Editing a nanobody against a Pseudomonas acyl carrier protein

Our target is a putative acyl carrier protein from Pseudomonas: MNASVAQTCIESKVIALLSGYFPTSQGKIGRCSRLVEDLNVDSVDVVEIIIMLDEAFNVDLPPYQVEAWNSVSDIIHSVAAARGA

Our starting binder is this nanobody: QVQLQESGGGLVQAGGSLRLSCAASGRTSSLISMGWFRQAPGKEREFVAAVFRRSGYTYYADSVKGRFTISRDNAKNTVFLQMNSLKPEDTAVYYCAGAENYGRIRRASSYDYWGKGTQVTVSS

Backbone model:
Amino acid sequence: MNASVAQTCIESKVIALLSGYFPTSQGKIGRCSRLVEDLNVDSVDVVEIIIMLDEAFNVDLPPYQVEAWNSVSDIIHSVAAARGA
Amino acid sequence: QVQLQESGGGLVQAGGSLRLSCAASGRTSSLISMGWFRQAPGKEREFVAAVFRRSGYTYYADSVKGRFTISRDNAKNTVFLQMNSLKPEDTAVYYCAGAENYGRIRRASSYDYWGKGTQVTVSS
Repeated sequence: MNASVAQTCIESKVIALLSGYFPTSQGKIGRCSRLVEDLNVDSVDVVEIIIMLDEAFNVDLPPYQVEAWNSVSDIIHSVAAARGA
Repeated sequence: QVQLQESGGGLVQAGGSLRLSCAASGRTSSLISMGWFRQAPGKEREFVAAVFRRSGYTYYADSVKGRFTISRDNAKNTVFLQMNSLKPEDTAVYYCAGAENYGRIRRASSYDYWGKGTQVTVSS
């Protein structure tokens, strides 16, 4: 099984967690969703999302990485890197 | 600075219900989360439930899932713990906690502010 399959499993779980976090988001979140423009994310949301992901994936995401996130794809890559996948 | 005050503890029969409240005052806008821990005599303080201040996203210890519900008031400065189907094992001092920094939601060391606790006793 190659790295792209492991990435897809992480992607699905990240999307599911974010969908639960944003129950009023019209329910349509994908890897191309933009954090500010599509999801209306602010700095408080990002802190909560980091904590949620750390708990779910048993990782320690770097807090400063928040400043580099523009889309859900960026979050997925950060989680994958933290997992070593 | 944040001050936390618990209320609503007491004595209840097994199978009964109680509702705990925790009022936060001071610089409450600095809080990321609020939650409940409990400590039975001779045991370590253990996580019960928590809620994110902004999103309302919730976490529960496995031992209380389906029986306890954490919630907030409209101002998001008071959290509640509705405890149903209580068991003698739920007997403990319940502490309200608030976090303003990063940390694992289930870990007591992640929380910066603590109430004085309220006793919950469940008789068989």

The site is mostly helical and strongly acidic. The target's Asp42, Asp45, Glu48, Asp54, Glu55 and Asp60 lie around a hydrophobic patch made of Val47, Ile50, Ile51 and Met52. The nanobody meets it mainly with two loops, CDR2 and CDR3, while its Ile32, in CDR1, rests on target Val47. Residues are numbered sequentially along each chain, without an antibody numbering scheme.

All the structures and binding outcomes here are computed predictions, with no experiment behind them. Each design makes one edit to the binder, starting from the best design so far, and is compared with it.

1. Arginine 54 to serine, in CDR2, is predicted to weaken binding greatly. The arginine forms salt bridges with target Asp42 and Asp45 and lies against Val44, Asp45 and Glu48. With serine, the nanobody has no reliable placement on the target. A short, neutral side chain probably lacks both the reach and the charge to engage the two aspartates.

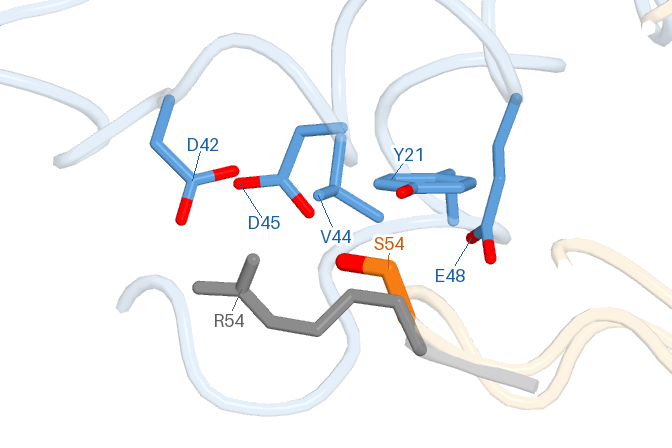
Arginine 54 to serine is overlaid on the earlier pose, with the old side chain in gray, the new one in orange, and target residues including Asp42, Asp45 and Glu48 in blue. Each close-up shows one of several predicted models, with close polar atoms joined by dashes; the description keeps to bonds found in a majority of the models.

2. We try serine 55 to leucine, also in CDR2, and the predicted verdict is a large loss. The serine sits against target Tyr21 and hydrogen-bonds to target Glu48 through both its backbone and its side chain. The leucine design yields no trustworthy complex. Leucine has no hydroxyl to offer the carboxylate, and its bulk may also crowd this close approach.

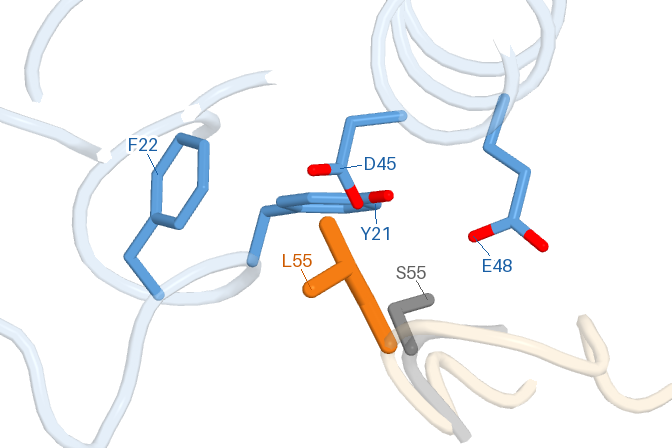
Serine 55 to leucine is overlaid on the earlier pose beside target Tyr21, Phe22, Asp45 and Glu48.

3. With serine 55 changed to aspartate, binding is expected to fall sharply. Again the placement is uncertain, so we cannot read new contacts. Aspartate is fairly small and polar, but it would put a negative charge where serine donates a hydrogen bond to target Glu48. Polarity alone, it seems, is not enough.

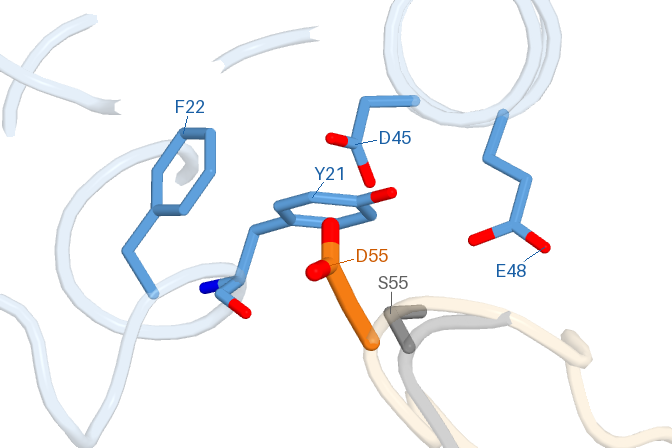
Serine 55 to aspartate is overlaid on the earlier pose beside target Tyr21, Phe22, Asp45 and Glu48.

4. Arginine 54 to tryptophan greatly weakens predicted binding. No dependable pose emerges. Tryptophan offers plenty of surface for packing, but it cannot replace the salt bridges to target Asp42 and Asp45. Taken with the serine design, this suggests that the positive charge matters more than bulk.

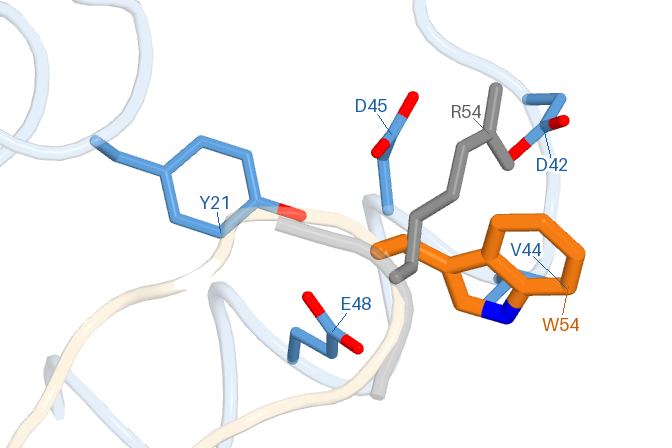
Arginine 54 to tryptophan is overlaid on the earlier pose near target Asp42, Val44, Asp45 and Glu48.

5. Next is tyrosine 102 to leucine, in CDR3, and the computed verdict is a large gain. The tyrosine touches target Val47, Ile50, Ile51 and Pro63, whereas the leucine concentrates on Ile50 and Ile51. Nearby, the backbone of binder Ile105 gains a hydrogen bond to target Glu55. A compact aliphatic side chain may fit the two isoleucines better and let the loop settle. We carry this edit forward in the best design so far.

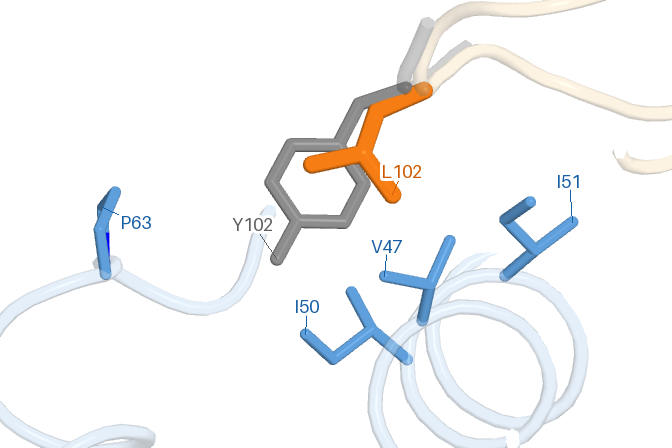
Tyrosine 102 to leucine is shown with target Val47, Ile50, Ile51 and Pro63.

6. With isoleucine 105 changed to leucine, in CDR3, modelled binding is much reduced. Leucine keeps the backbone hydrogen bond to target Glu55, but its packing moves from Glu55 to Ile51. Binder Tyr59 picks up contact with target Glu55, while binder Arg53 loses a backbone hydrogen bond to target Glu48 and binder Arg54 stops packing against target Asp45. Since the two side chains are isomers, shape is the likely cause: isoleucine branches closer to the backbone.

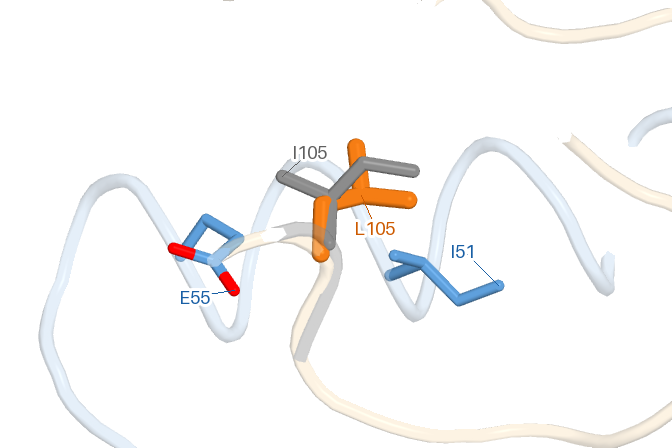
Isoleucine 105 to leucine is shown with target Ile51 and Glu55.

7. Isoleucine 105 to glutamate is predicted to weaken binding severely. The glutamate lies against target Ile51, giving up both the packing and the backbone hydrogen bond with target Glu55. The same contacts of binder Arg53 and Arg54 disappear, and binder Ile32 leaves target Val47. Beyond the change in shape, this acidic surface probably repels an added carboxylate.

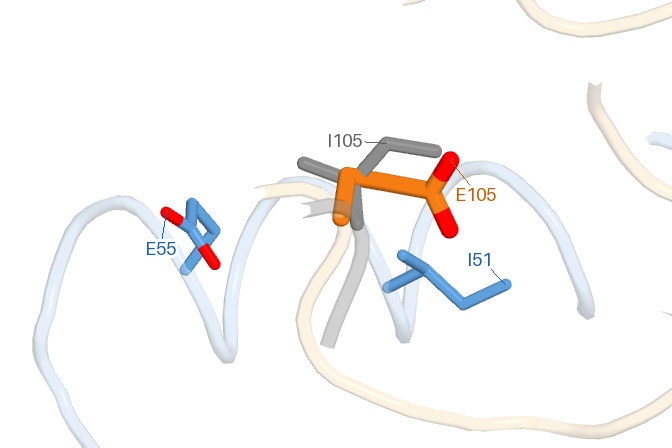
Isoleucine 105 to glutamate is shown with target Ile51 and Glu55.

8. We try arginine 104 to serine, in CDR3, and the predicted verdict is a large loss. The arginine stretches along target Asp54, Glu55 and Asn58, hydrogen-bonds to Asn58 and the backbone of Val59, and forms a salt bridge with Asp60. Serine holds no lasting contact with the target, and the backbone hydrogen bonds from binder Arg53 and Ile105 go too. This arginine appears to anchor CDR3 to the target's loop.

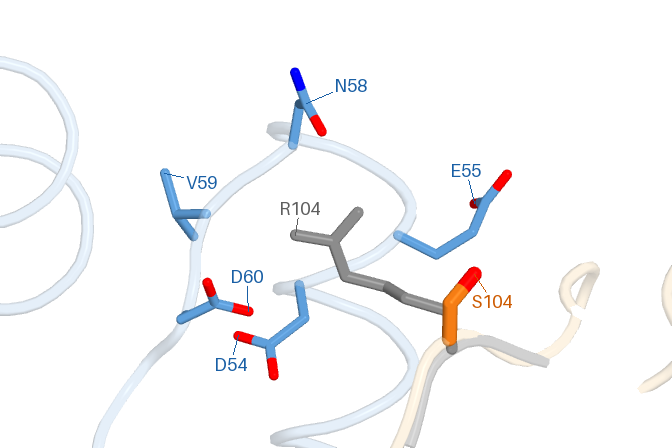
Arginine 104 to serine is shown with target Asp54, Glu55, Asn58, Val59 and Asp60.

9. With phenylalanine 52 changed to tyrosine, in CDR2, binding is expected to drop steeply. The phenylalanine presses against target Glu48 and Ile51, while the tyrosine design cannot be placed with confidence. The only addition is a hydroxyl, so this spot may have little tolerance for extra length or polarity.

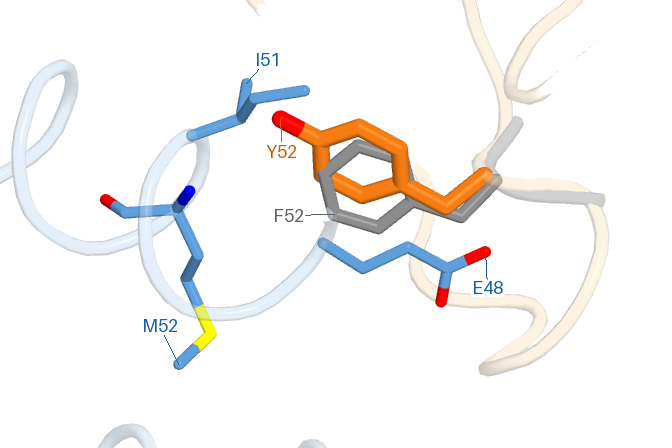
Phenylalanine 52 to tyrosine is overlaid on the earlier pose against target Glu48, Ile51 and Met52.

10. Phenylalanine 52 to asparagine greatly weakens computed binding. The side chain is now smaller, yet the pose is again unreliable. An amide is probably a poor substitute for a nonpolar ring against target Ile51, because burying it costs hydrogen bonds to water.

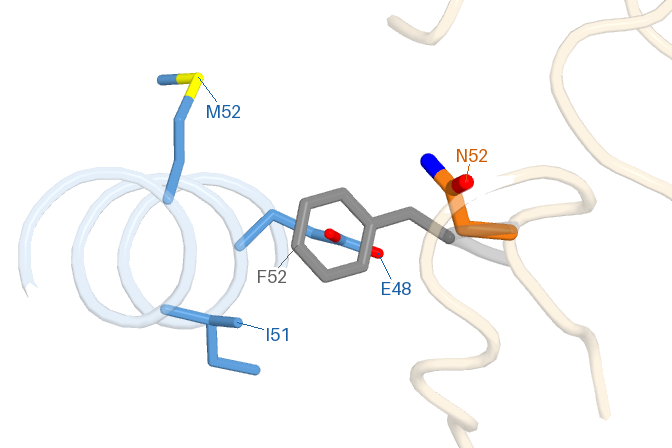
Phenylalanine 52 to asparagine is shown with target Glu48, Ile51 and Met52.

11. For arginine 106 to lysine, in CDR3, the predicted verdict is neutral. Lysine still lies against target Glu55 but lacks arginine's salt bridge to it, and the backbone hydrogen bonds from binder Arg53 and Ile105 are lost. The contacts do not explain why this costs so little, though keeping a positive charge may help. We stay with arginine.

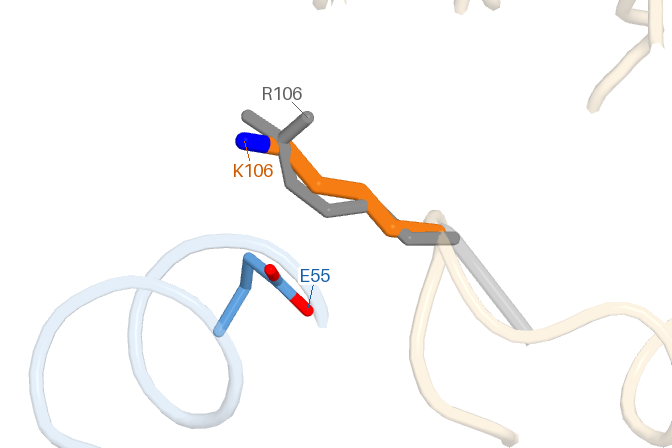
Arginine 106 to lysine is shown with target Glu55.

12. With isoleucine 105 changed to tyrosine, predicted binding is far weaker. The ring contacts target Val47 and Ile51 in place of Glu55. Binder Arg104 gains a salt bridge to target Asp54 and a hydrogen bond to the backbone of target Leu61, but CDR2 loses contacts with target Glu48 and Gly20. All three replacements at 105 give up packing against target Glu55 and disturb CDR2, which suggests that isoleucine's shape helps both loops sit together.

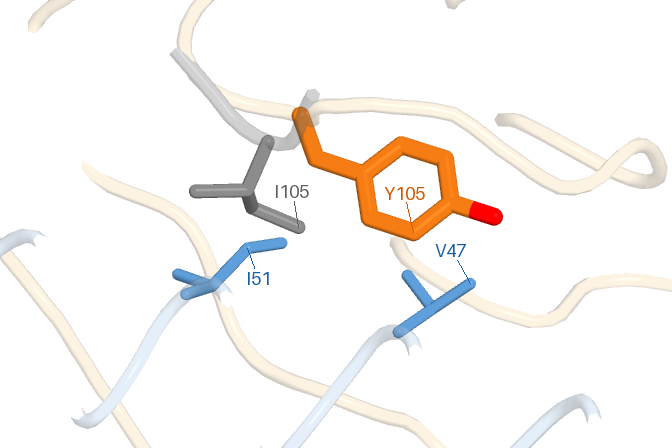
Isoleucine 105 to tyrosine is shown with target Val47 and Ile51, the old binder overlaid on the new pose.

13. Phenylalanine 52 to histidine is expected to weaken binding greatly. No credible pose replaces the old packing against target Glu48 and Ile51. Histidine keeps a flat aromatic ring but brings polar nitrogens. Tyrosine, asparagine and histidine differ in size, so their shared polarity is the likelier problem.

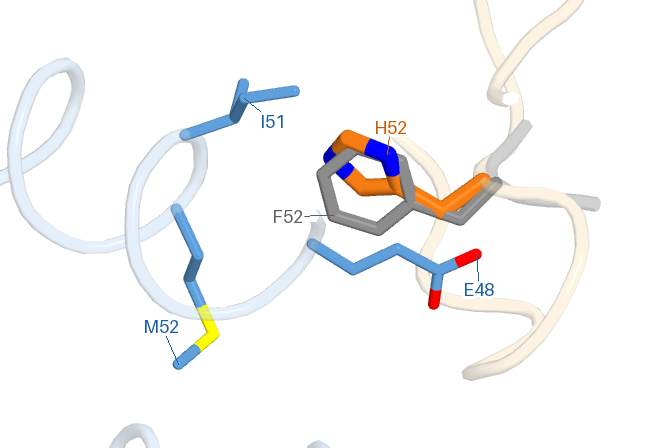
Phenylalanine 52 to histidine is overlaid on the earlier pose against target Glu48, Ile51 and Met52.

14. We try tyrosine 57 to leucine, in CDR2, and the computed verdict is a gain. The tyrosine spans target Gly20, Tyr21 and Met52, while the leucine rests on Tyr21 alone, and binder Ile105 loses its backbone hydrogen bond to target Glu55. These contacts do not account for the improvement; leucine may simply be easier to accommodate. The best design so far now carries Leu57 and Leu102.

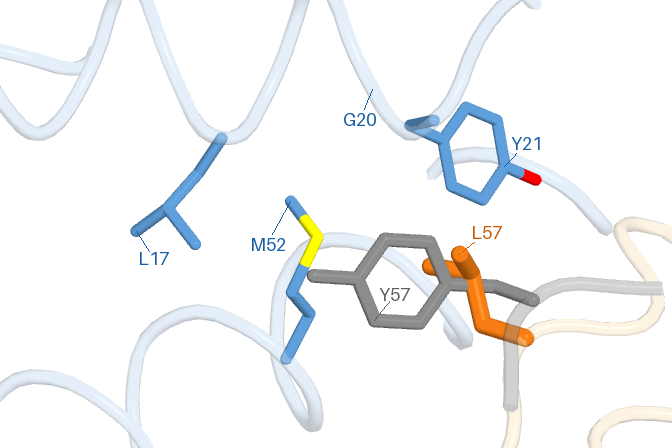
Tyrosine 57 to leucine is shown with target Leu17, Gly20, Tyr21 and Met52.

15. With phenylalanine 52 changed to leucine, predicted binding is enhanced. Leucine meets the same target residues, Glu48 and Ile51. Binder Arg104 gains a hydrogen bond to the backbone of target Asp54 and a salt bridge with target Glu55, while binder Leu102 loses a contact with target Val47 that comes and goes between designs. Position 52 apparently needs a nonpolar side chain but can do without a ring. We keep this edit as well.

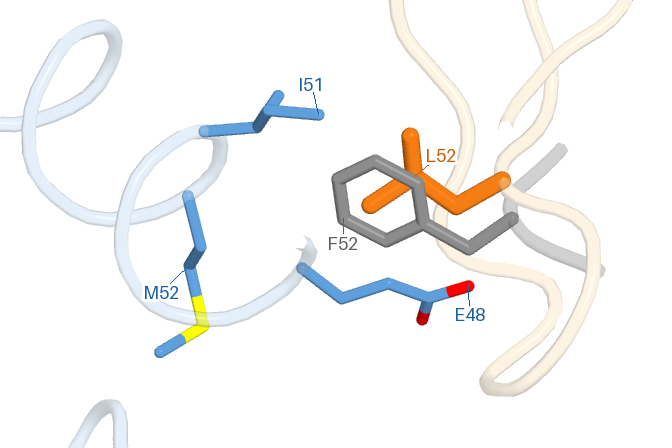
Phenylalanine 52 to leucine is shown with target Glu48, Ile51 and Met52.

16. Arginine 107 to tyrosine, in CDR3, has essentially no effect on modelled binding. The arginine only grazes target Asp60, and the tyrosine makes no persistent contact. The position seems too peripheral for its charge to count for much, and we do not keep the edit.

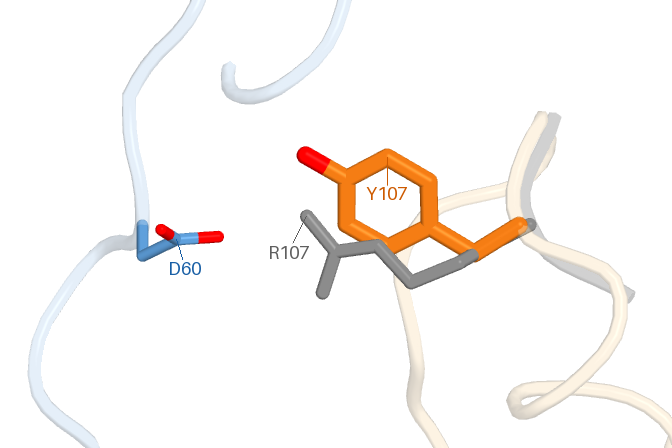
Arginine 107 to tyrosine is shown with target Asp60.

17. Next is arginine 53 to leucine, in CDR2, and the predicted verdict is neutral. Both residues hydrogen-bond to target Glu48 through the binder's backbone, which is probably why the side chain can change so much to so little effect. The best design so far retains Arg53.

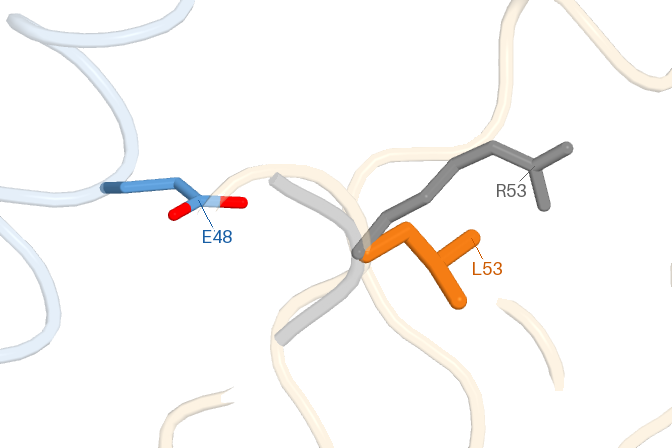
Arginine 53 to leucine is shown with target Glu48.

18. With leucine 52 changed to lysine, binding is expected to be much reduced. Leucine nestles against target Glu48 and Ile51, whereas the lysine design has no well-defined placement. You might imagine lysine pairing with Glu48, but the cost of burying a charge beside Ile51 plausibly dominates, in line with the other polar replacements here.

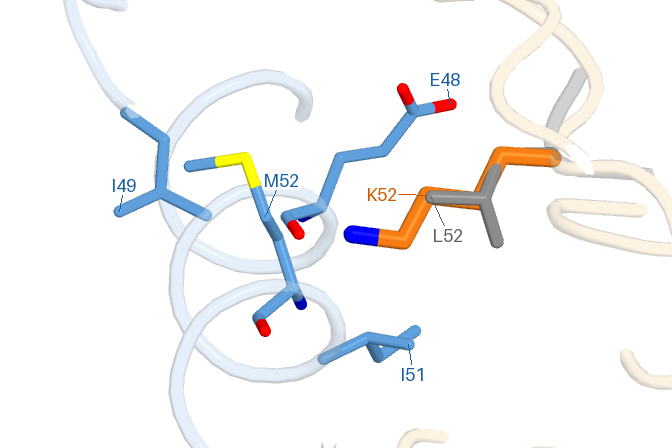
Leucine 52 to lysine is overlaid on the earlier pose near target Glu48, Ile49, Ile51 and Met52.

19. Arginine 54 to aspartate sharply weakens predicted binding. The salt bridges to target Asp42 and Asp45 vanish, as does the backbone hydrogen bond to Glu48, and the aspartate merely brushes Val44. The pose shifts, and binder Arg104 loses its hydrogen bond to the backbone of target Asp54. Reversing the charge likely turns attraction into repulsion, and we keep the arginine.

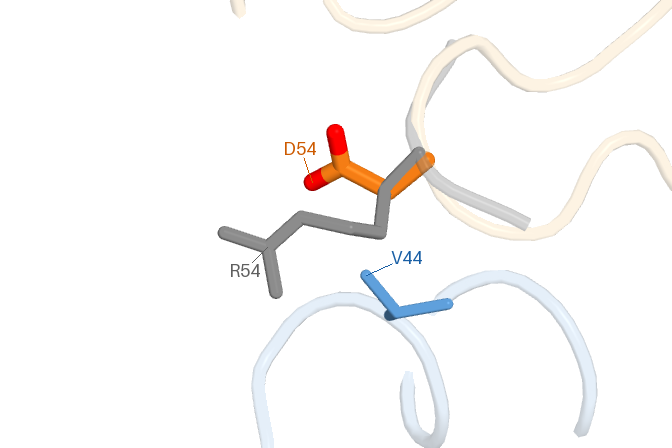
Arginine 54 to aspartate is shown with target Val44, the old binder overlaid on the new pose.

The best design overall is design 15, which combines tyrosine 102 to leucine, tyrosine 57 to leucine and phenylalanine 52 to leucine. Its interface is modelled with confidence, and it is predicted to bind far better than the starting nanobody.

Here is its sequence: QVQLQESGGGLVQAGGSLRLSCAASGRTSSLISMGWFRQAPGKEREFVAAVLRRSGLTYYADSVKGRFTISRDNAKNTVFLQMNSLKPEDTAVYYCAGAENLGRIRRASSYDYWGKGTQVTVSS

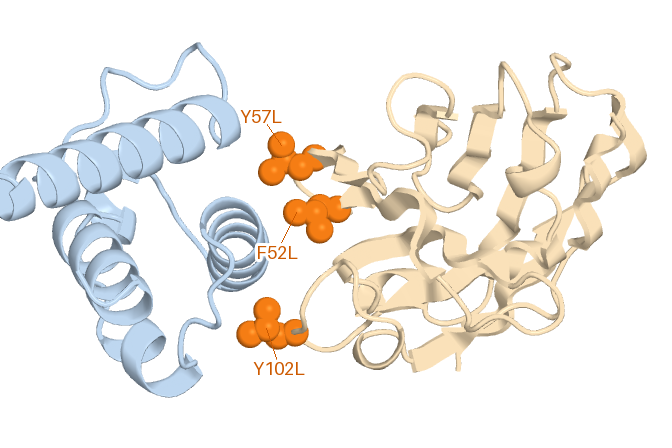
The final complex shows the target in pale blue and the binder in pale orange, with the edited side chains Leu52, Leu57 and Leu102 as orange spheres.

So what does this target want? The predictions favor a compact hydrophobic center held between two positive anchors. Binder Arg54 pairs with target Asp42 and Asp45, while binder Arg104 pairs with target Glu55 and Asp60 and hydrogen-bonds to the target's loop. Leucine is preferred to the original aromatic residue at binder position 52, against target Glu48 and Ile51; at 102, against target Ile50 and Ile51; and at 57, which ends up against target Met52.

The predictions also favor the small hydrogen-bond donor Ser55 of the binder facing target Glu48, and the particular shape of binder Ile105, which finally touches target Ile51 and Glu55. Binder positions 53, 106 and 107 each tolerate the one replacement tried. What the predictions advise against is removing either anchoring arginine, putting a polar or charged group at 52, adding acidic side chains at 54, 55 or 105, and assuming that leucine helps everywhere, since at 55 and 105 it brings a large predicted loss.